Antibody mutations against shikimate dehydrogenase

This site on shikimate dehydrogenase mixes hydrophobic side chains with acids, amides and exposed loop backbone. An antibody Fv has to cover the greasy parts while finding hydrogen-bond partners for the polar groups it takes away from water.

Target: MAAGSATVVQPVADGDQQGIIQALVLGTGGASKAVCFGLEQLGVPYVCVSRTPGPDRLTYEALTADLYQSHRLIVNTTPLGMSPKTETCPPLDYDRLGEGYLLFDLVYNPAMTRFLNEGAVRGALVKNGLEMLHLQAEAAWAIWQG

Starting Fv: VH: EVQLQESGPSLVKPSQTLSLTCSVTGDAILVDALSWIRKFPGNKLEYMGYINLLDFTNYHPSLKSRISITRDTSKNQHYLQLSSVTTEDTATYYCANTQRGYWGEGTLVTVSA VL: DIVLTQSPATLSVTPGDSVSLSCRASQSIGSNLHWYQQKSHESPRLLIKYAFLLRSGIPSRFSGSGSGTDFTLSINSVETEDFGMYFCQQIKRNHPTFGGGTKLEIK

Predicted starting complex, target first:
Amino acid sequence: MAAGSATVVQPVADGDQQGIIQALVLGTGGASKAVCFGLEQLGVPYVCVSRTPGPDRLTYEALTADLYQSHRLIVNTTPLGMSPKTETCPPLDYDRLGEGYLLFDLVYNPAMTRFLNEGAVRGALVKNGLEMLHLQAEAAWAIWQG
Amino acid sequence: EVQLQESGPSLVKPSQTLSLTCSVTGDAILVDALSWIRKFPGNKLEYMGYINLLDFTNYHPSLKSRISITRDTSKNQHYLQLSSVTTEDTATYYCANTQRGYWGEGTLVTVSA
Amino acid sequence: DIVLTQSPATLSVTPGDSVSLSCRASQSIGSNLHWYQQKSHESPRLLIKYAFLLRSGIPSRFSGSGSGTDFTLSINSVETEDFGMYFCQQIKRNHPTFGGGTKLEIK
């Protein structure tokens, strides 16, 4: 199992007003529904993002600066960036990403998608779908707590 | 689809421990993470805390010394304990998965001598 | 704690009127605000997520707006089933907090 971050599962000190960890889930298909189910079991609020408008989702253009700031976990469930179309990526405003962000890409071929690379060069932590396949729910939660 | 139902005593004396059970029926895996929320007389709502599928809890700071939220997955039950109650703890208590919009019917607990 | 102040406390209207309910946060929460409805003898019902995202199944006469500290829930042409309590909730910081509520009642 790939070691996640050195995330320590420790109680938060009394009285701290910590931000609630929230997620953007990119895509609305079957893979997206599986990710959303896992986030619900972890108690992580999320919003789905799609290129097309619809109920219970935002378009990429509707994402505001404050939504990026509050949703530091970003999960790509779309096929964008998958071989052979490796030049594609979700149309996020990547200049808003950086340290304190964690990007998961369910695409694992290539191992470093454009989505992940755009985040990594700005200081985000990145993981691909192969690493997610090796993680258990406890490890994923521990990463978010740390 | 899932149903949540709170149960427990409707009357508790001051200084005792209030103990409630939230029973989950149907697709119980949809509500592994549950919150407890109470509504006071006067219609004020208070988020009390939650427990997730990893048994991590987060409690309202004003309740932290008196509250315990636990669960038993083999019984599909979640539990709330609130110690050292006073009349100010009189409220309708709900268990809920607020992300999915599943709420129990609520149970009124009166704290009175 | 982030305090949410809802106004007015009570709003008396006739069915068919259009109304706006206010929620003000003690500090900026961006769009991290949900709106709930609670009718008599019912549990709360989520109407709007993230200030403006209407939940599937909620009538389009409901809408939300605002960001930062000032938020509005609007109901175009109130129907008889809309009377009840309305609560805002912030989810920016632990612990999530609720506003004091606005009672929407028949005039």
């Amino acid at each position: 199992m790939a070691a996640g971050s050195a995330t320590v599962v420790q109680p938060v000190a009394d009285g701290d007003q910590q931000g609630i960890i929230q997620a953007l889930v990119l895509g609305t298909g079957g893979a997206s529904k599986a990710v959303c189910f896992g986030l619900e079991q972890l108690g992580v609020p999320y919003v789905c993002v799609s290129r097309t408008p619809g109920p219970d989702r935002l378009t990429y253009e509707a994402l505001t600066a404050d939504l990026y700031q509050s949703h530091r976990l970003i999960v790509n469930t779309t096929p964008l960036g998958m071989s052979p179309k490796t030049e594609t990526c979700p149309p996020l405003d990547y200049d808003r990403l950086g340290e304190g962000y964690l990007l998961f890409d369910l695409v694992y071929n290539p191992a470093m998608t454009r989505f992940l690379n755009e985040g990594a060069v700005r200081g985000a932590l990145v993981k691909n779908g192969l690493e997610m396949l090796h993680l258990q729910a406890e490890a994923a939660w521990a990463i978010w707590q740390g | 689809e899932v149903q949540l139902q709170e149960s427990g005593p409707s009357l508790v004396k001051p200084s005792q421990t209030l103990s409630l059970t939230c029973s989950v029926t149907g697709d119980a895996i949809l509500v592994d993470a549950l919150s407890w929320i109470r509504k006071f007389p006067g219609n004020k709502l208070e988020y009390m805390g939650y427990i997730n599928l990893l048994d991590f809890t987060n409690y309202h700071p004003s309740l932290k010394s008196r509250i315990s939220i636990t669960r038993d997955t083999s019984k599909n039950q979640h539990y709330l304990q609130l110690s050292s109650v006073t009349t100010e703890d009189t409220a309708t208590y709900y268990c809920a998965n607020t992300q999915r919009g599943y709420w129990g019917e609520g149970t009124l607990v009166t704290v009175s001598a | 704690d982030i305090v949410l102040t809802q106004s007015p406390a009570t709003l008396s209207v006739t069915p068919g009127d259009s109304v706006s309910l206010s929620c003000r946060a003690s500090q900026s929460i961006g769009s991290n605000l949900h709106w709930y409805q609670q009718k008599s003898h019912e549990s709360p019902r989520l109407l709007i997520k993230y200030a403006f995202l209407l939940r599937s199944g909620i009538p389009s006469r409901f809408s939300g707006s605002g960001s930062g500290t000032d938020f509005t829930l609007s109901i175009n042409s109130v129907e008889t089933e809309d009377f009840g309590m309305y609560f805002c909730q912030q989810i920016k910081r632990n612990h999530p907090t609720f506003g004091g509520g606005t009672k929407l009642e028949i005039k």

All structures and binding changes here are computed, and none has been checked by measurement. Numbering is sequential along each chain, not by an antibody scheme. Antibody residues are marked heavy or light, and unmarked residues are the target's. Each mutant is made from and compared with the reference, the best design so far.

Initially, the heavy chain meets the helix carrying F37, E40, Q41 and L42. The light chain spans the Q17–I20 loop, Q22, the D56–L58 loop and the region from D66 to H71.

The heavy D32→P + heavy L53→I mutant is predicted to bind better and becomes the reference. In CDR-H1, proline only grazes E40 and Q41, whereas aspartate packed on Q41, and neighbouring heavy A33 gains a backbone hydrogen bond with E40. In CDR-H2, isoleucine keeps the backbone bond with Q41 but leaves L42. Removing an acid near E40 may help, though neither mutation is tested alone.

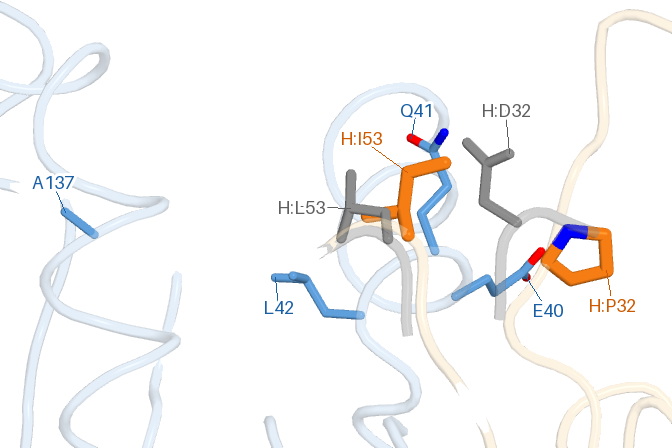
Heavy L53→I and D32→P beside E40, Q41 and L42, with old side chains gray, new ones orange and target residues blue. Only one of the repeated predictions is pictured each time, with dashes for its possible hydrogen bonds; the text counts only contacts that most of the models share.

If light S56→P + light R93→L goes ahead, the reference is expected to remain the better binder. Proline has no backbone NH, and the hydrogen bond from light 56 to D56 gives way to packing. Leucine, like arginine, only brushes the loop around Q18, while light N94 loses its packing on I20.

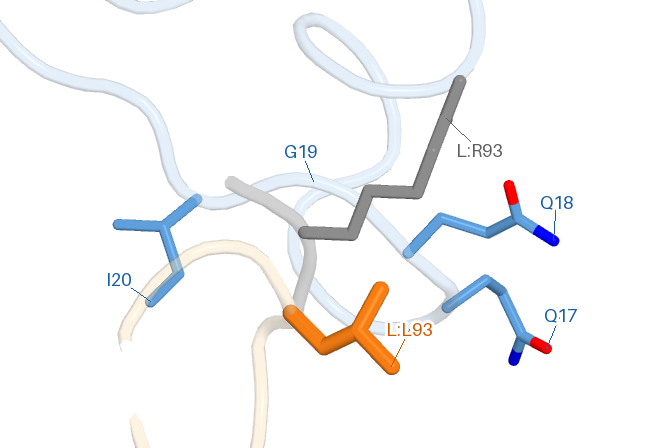
Light R93→L beside Q17, Q18, G19 and I20.

Following heavy P32→Y + heavy N58→V, predicted binding is much weaker. Tyrosine's backbone bonds to Q41, but heavy A33 trades its E40 bond for one to Q41, and heavy Q99 loses its bond to the Y46 backbone. Valine adds only a faint touch on V12. The large ring may be resettling CDR-H1 unfavourably.

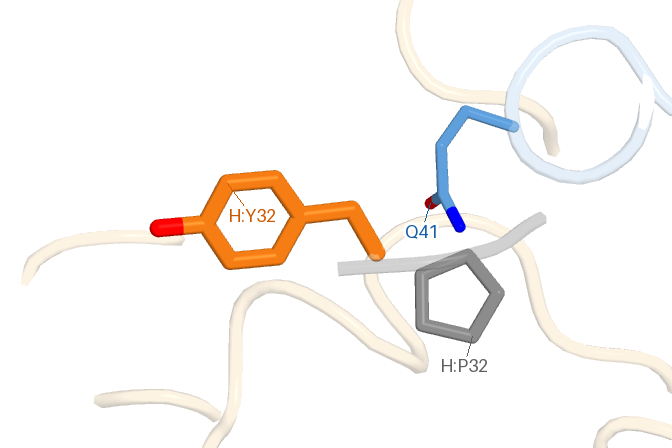
Heavy P32→Y near Q41, with the old binder laid onto the new pose.

With heavy I29→Y + light Y50→V, the Fv may well bind less avidly, according to the prediction. Light Y50 in CDR-L2 hydrogen-bonds to Q22 and H71 and packs on V47 and H71. Valine, lacking both reach and hydroxyl, packs only on L67, a plausible cause of the decline. Heavy 29 loses its marginal touch on F37.

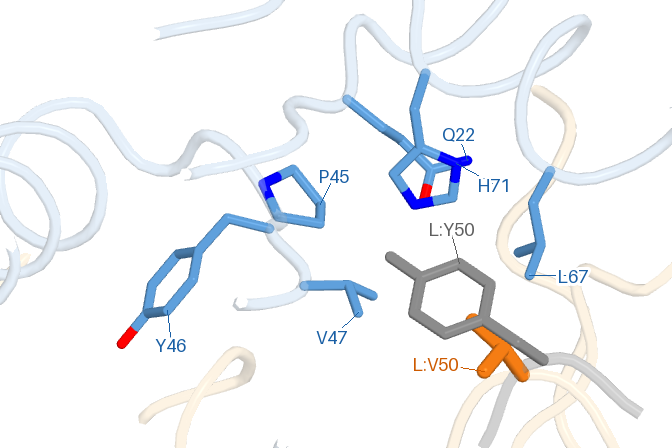
Light Y50→V among Q22, V47, L67 and H71.

Light S31→N + light I91→F sharply impairs modelled binding. Light S31 lay loosely against T64 and D66, and light I91 bonded through its backbone to Q22. The mutant cannot be placed reliably, so contacts offer no explanation.

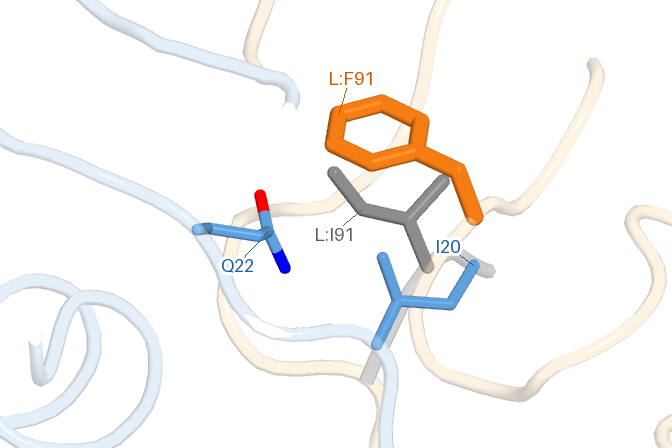
Light I91→F near I20 and Q22.

The light S31→N + light K92→L mutant is predicted to bind better and is carried forward. Asparagine in CDR-L1 reaches far enough to hydrogen-bond to T64 and pack on L67, which light F52 now also contacts. Leucine preserves lysine's backbone bond with I20. Since light N31 is accommodated here, the previous loss probably reflects crowding by phenylalanine at light 91.

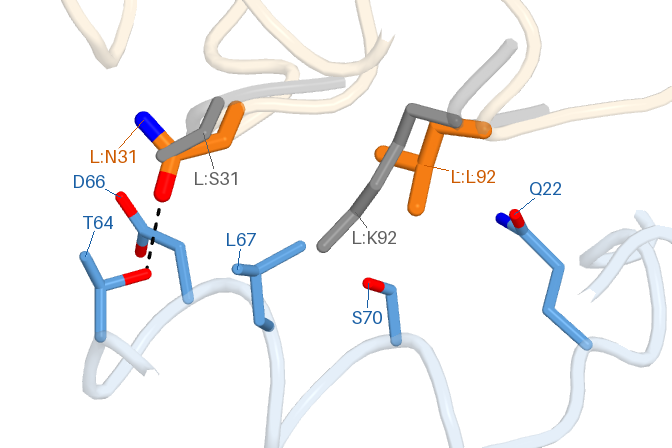
Light K92→L and S31→N with Q22, T64, D66, L67 and S70.

If heavy I53→S + light Y50→W + light F52→V + light L53→M goes ahead, the reference is expected to outperform it by far. No dependable pose emerges. The mutations disturb packing on Q41, L58 and L67 and remove the tyrosine hydroxyl, but their effects cannot be separated.

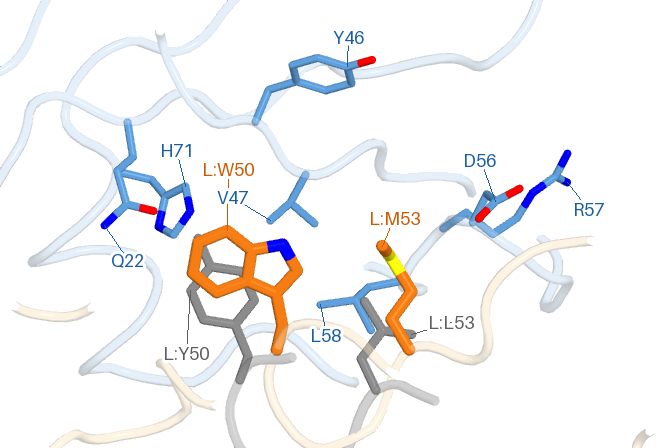
Light Y50→W and L53→M near Q22, V47, D56, L58 and H71.

Following heavy P32→G + heavy A33→Y + heavy G101→D + light I29→V, predicted binding is stronger, and this becomes the reference. Glycine's backbone bonds to Q41, and tyrosine packs on Q41 and G43 in place of alanine's E40 bond. Heavy Q99 in CDR-H3 moves from Y46 to the backbones of L39 and V44. The other two mutations make no steady contact. Having no side chain, G43 plausibly leaves a flat surface for a ring, though credit belongs to the set.

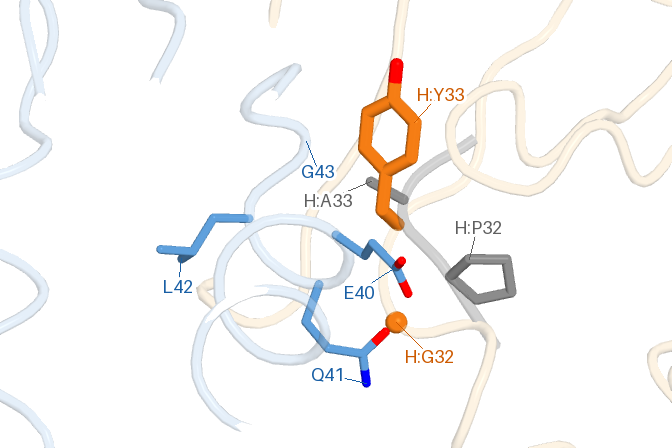
Heavy A33→Y and P32→G against E40, Q41, L42 and G43.

With heavy V31→A + heavy Y33→K, the Fv is expected to bind less avidly. Lysine still covers G43 but not Q41, and alanine loses valine's slight touch on Q41. The bonds from heavy G32 to Q41 and heavy Q99 to L39 disappear. A flexible chain seems a poor substitute for the ring.

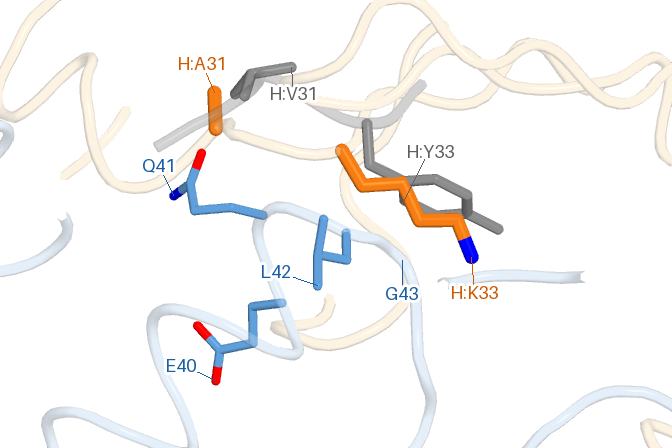
Heavy Y33→K and V31→A near Q41 and G43.

Heavy V31→I + heavy Y33→W + light Y50→R + light N94→L severely impairs predicted binding. Both contacting tyrosines are replaced, along with the asparagine lying on I20. Without a trustworthy pose, the cause stays unresolved.

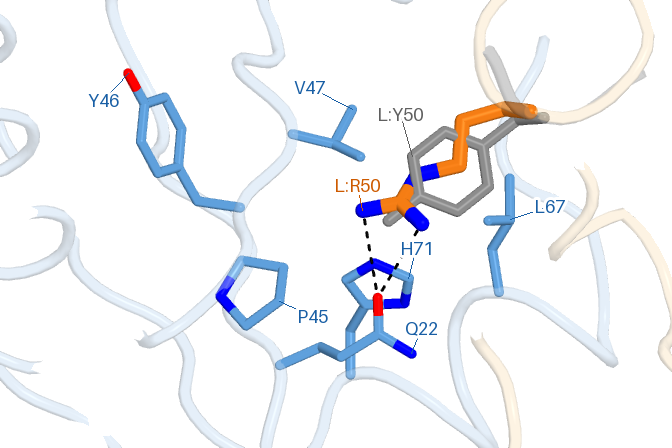
Light Y50→R near Q22, V47, L67 and H71.

The heavy Y33→F + heavy N52→P + light N31→Q + light L92→F mutant is predicted to bind far worse. The pose shifts, with heavy F33 packing on E40 and G43 instead of Q41 and G43. Proline loses asparagine's hydrogen bond and packing at L42, possibly the costliest change. Light Q31 keeps the T64 bond but leaves L67, and light F92 adds packing on S70.

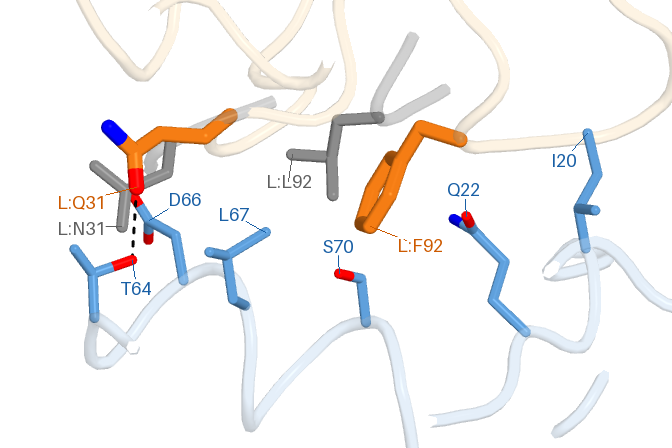
Light N31→Q and L92→F with I20, T64, D66, L67 and S70.

If light Q90→Y + light R93→W goes ahead, the reference is expected to stay far ahead. Tryptophan packs on Q17 as arginine did, and light 90 makes no steady contact either way. Yet light N32 loses its bond to S70, and light Y50 its bond to Q22. Added bulk in CDR-L3 may displace the neighbouring loops.

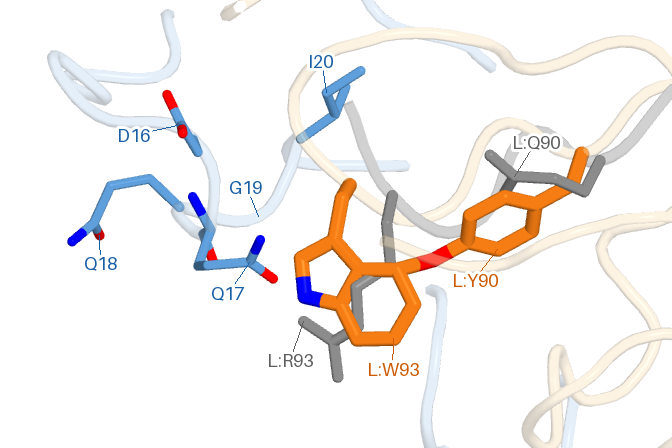
Light R93→W and Q90→Y beside the D16–I20 loop.

Following light L53→Y + light I91→V, predicted binding is weaker. Tyrosine extends leucine's L58 contact to D56 and R57, bonding to both backbones. Valine keeps the Q22 bond but no longer packs on P45, and heavy Q99 loses L39. These losses may outweigh the added contacts.

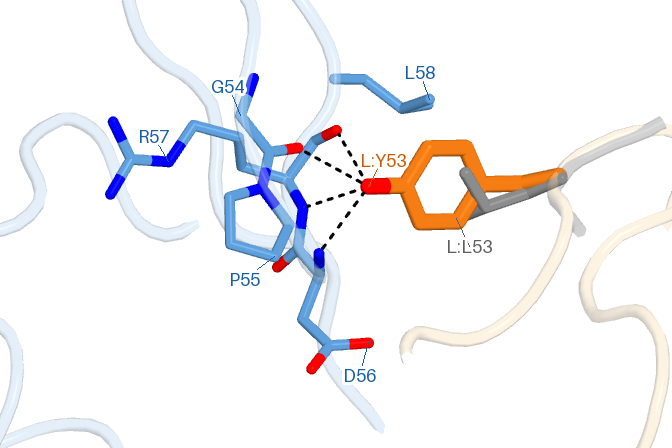
Light L53→Y against D56, R57 and L58.

With heavy V31→L + heavy Q99→I + light L53→F + light L54→R, predicted binding is about the same, and the reference stays. Isoleucine exchanges glutamine's two hydrogen bonds for broader packing that adds V44, P45 and Y46. Phenylalanine spreads over D56–L58, while light N31 leaves L67. Heavy 31 and light 54 contribute little contact before or after. Gains and losses apparently balance.

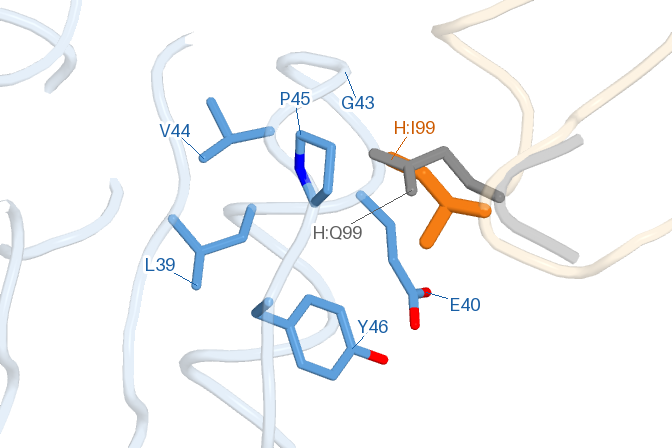
Heavy Q99→I along L39, E40 and G43–Y46.

Heavy Y33→L + heavy R100→Y impairs predicted binding. Leucine still packs on Q41 and G43, but tyrosine at heavy 100 makes no steady contact, forfeiting arginine's salt bridge with E40. Heavy Q99 also loses both backbone partners. The missing charge pair is a likely contributor.

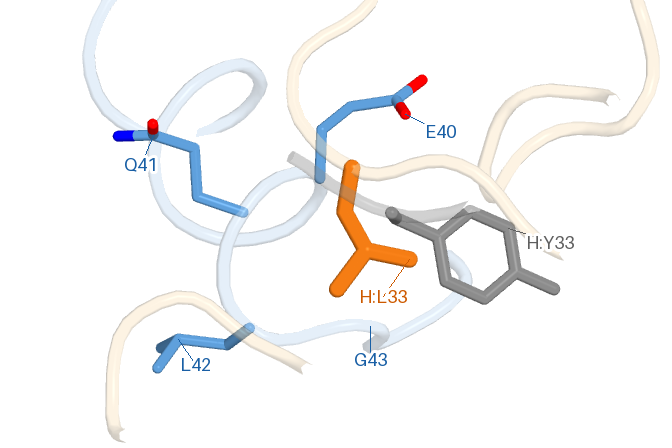
Heavy Y33→L beside E40, Q41, L42 and G43.

The best design overall is the heavy P32→G + heavy A33→Y + heavy G101→D + light I29→V mutant, which retains heavy I53, light N31 and light L92. It is predicted to bind far better than the starting Fv, with a confidently modelled interface.

Final Fv: VH: EVQLQESGPSLVKPSQTLSLTCSVTGDAILVGYLSWIRKFPGNKLEYMGYINILDFTNYHPSLKSRISITRDTSKNQHYLQLSSVTTEDTATYYCANTQRDYWGEGTLVTVSA VL: DIVLTQSPATLSVTPGDSVSLSCRASQSVGNNLHWYQQKSHESPRLLIKYAFLLRSGIPSRFSGSGSGTDFTLSINSVETEDFGMYFCQQILRNHPTFGGGTKLEIK

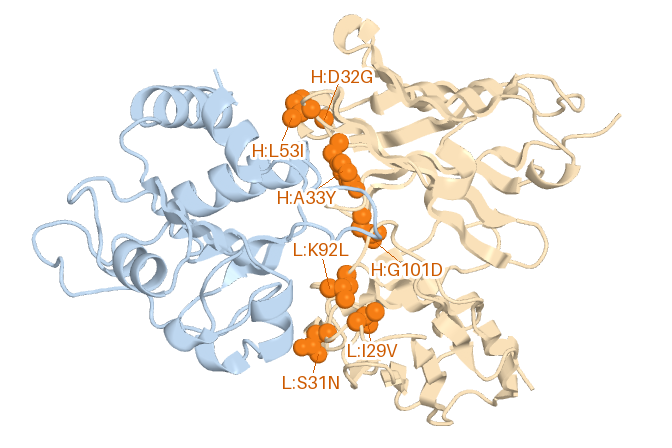
The final complex, with the target pale blue, the binder pale orange and side chains that differ from the start as orange spheres.

On the heavy chain, the predictions favour glycine and tyrosine at 32 and 33 against Q41 and G43, asparagine at 52 for the L42 backbone, and arginine at 100 opposite E40. Heavy 99 appears to accept either an amide or an aliphatic side chain. On the light chain, they favour asparagine at 31 for T64, tyrosine at 50 between Q22 and H71, hydrophobic residues at 52 and 53 over L58, and isoleucine at 91 against P45. Light 91, 92 and 94 anchor the Q18–Q22 stretch through backbone hydrogen bonds.

The predictions disfavour aromatic bulk in CDR-L3 or at heavy 32, proline at heavy 52 or light 56, and replacing either contacting tyrosine. Because mutations come in groups, these preferences are inferences, and extra contacts alone do not ensure better predicted binding.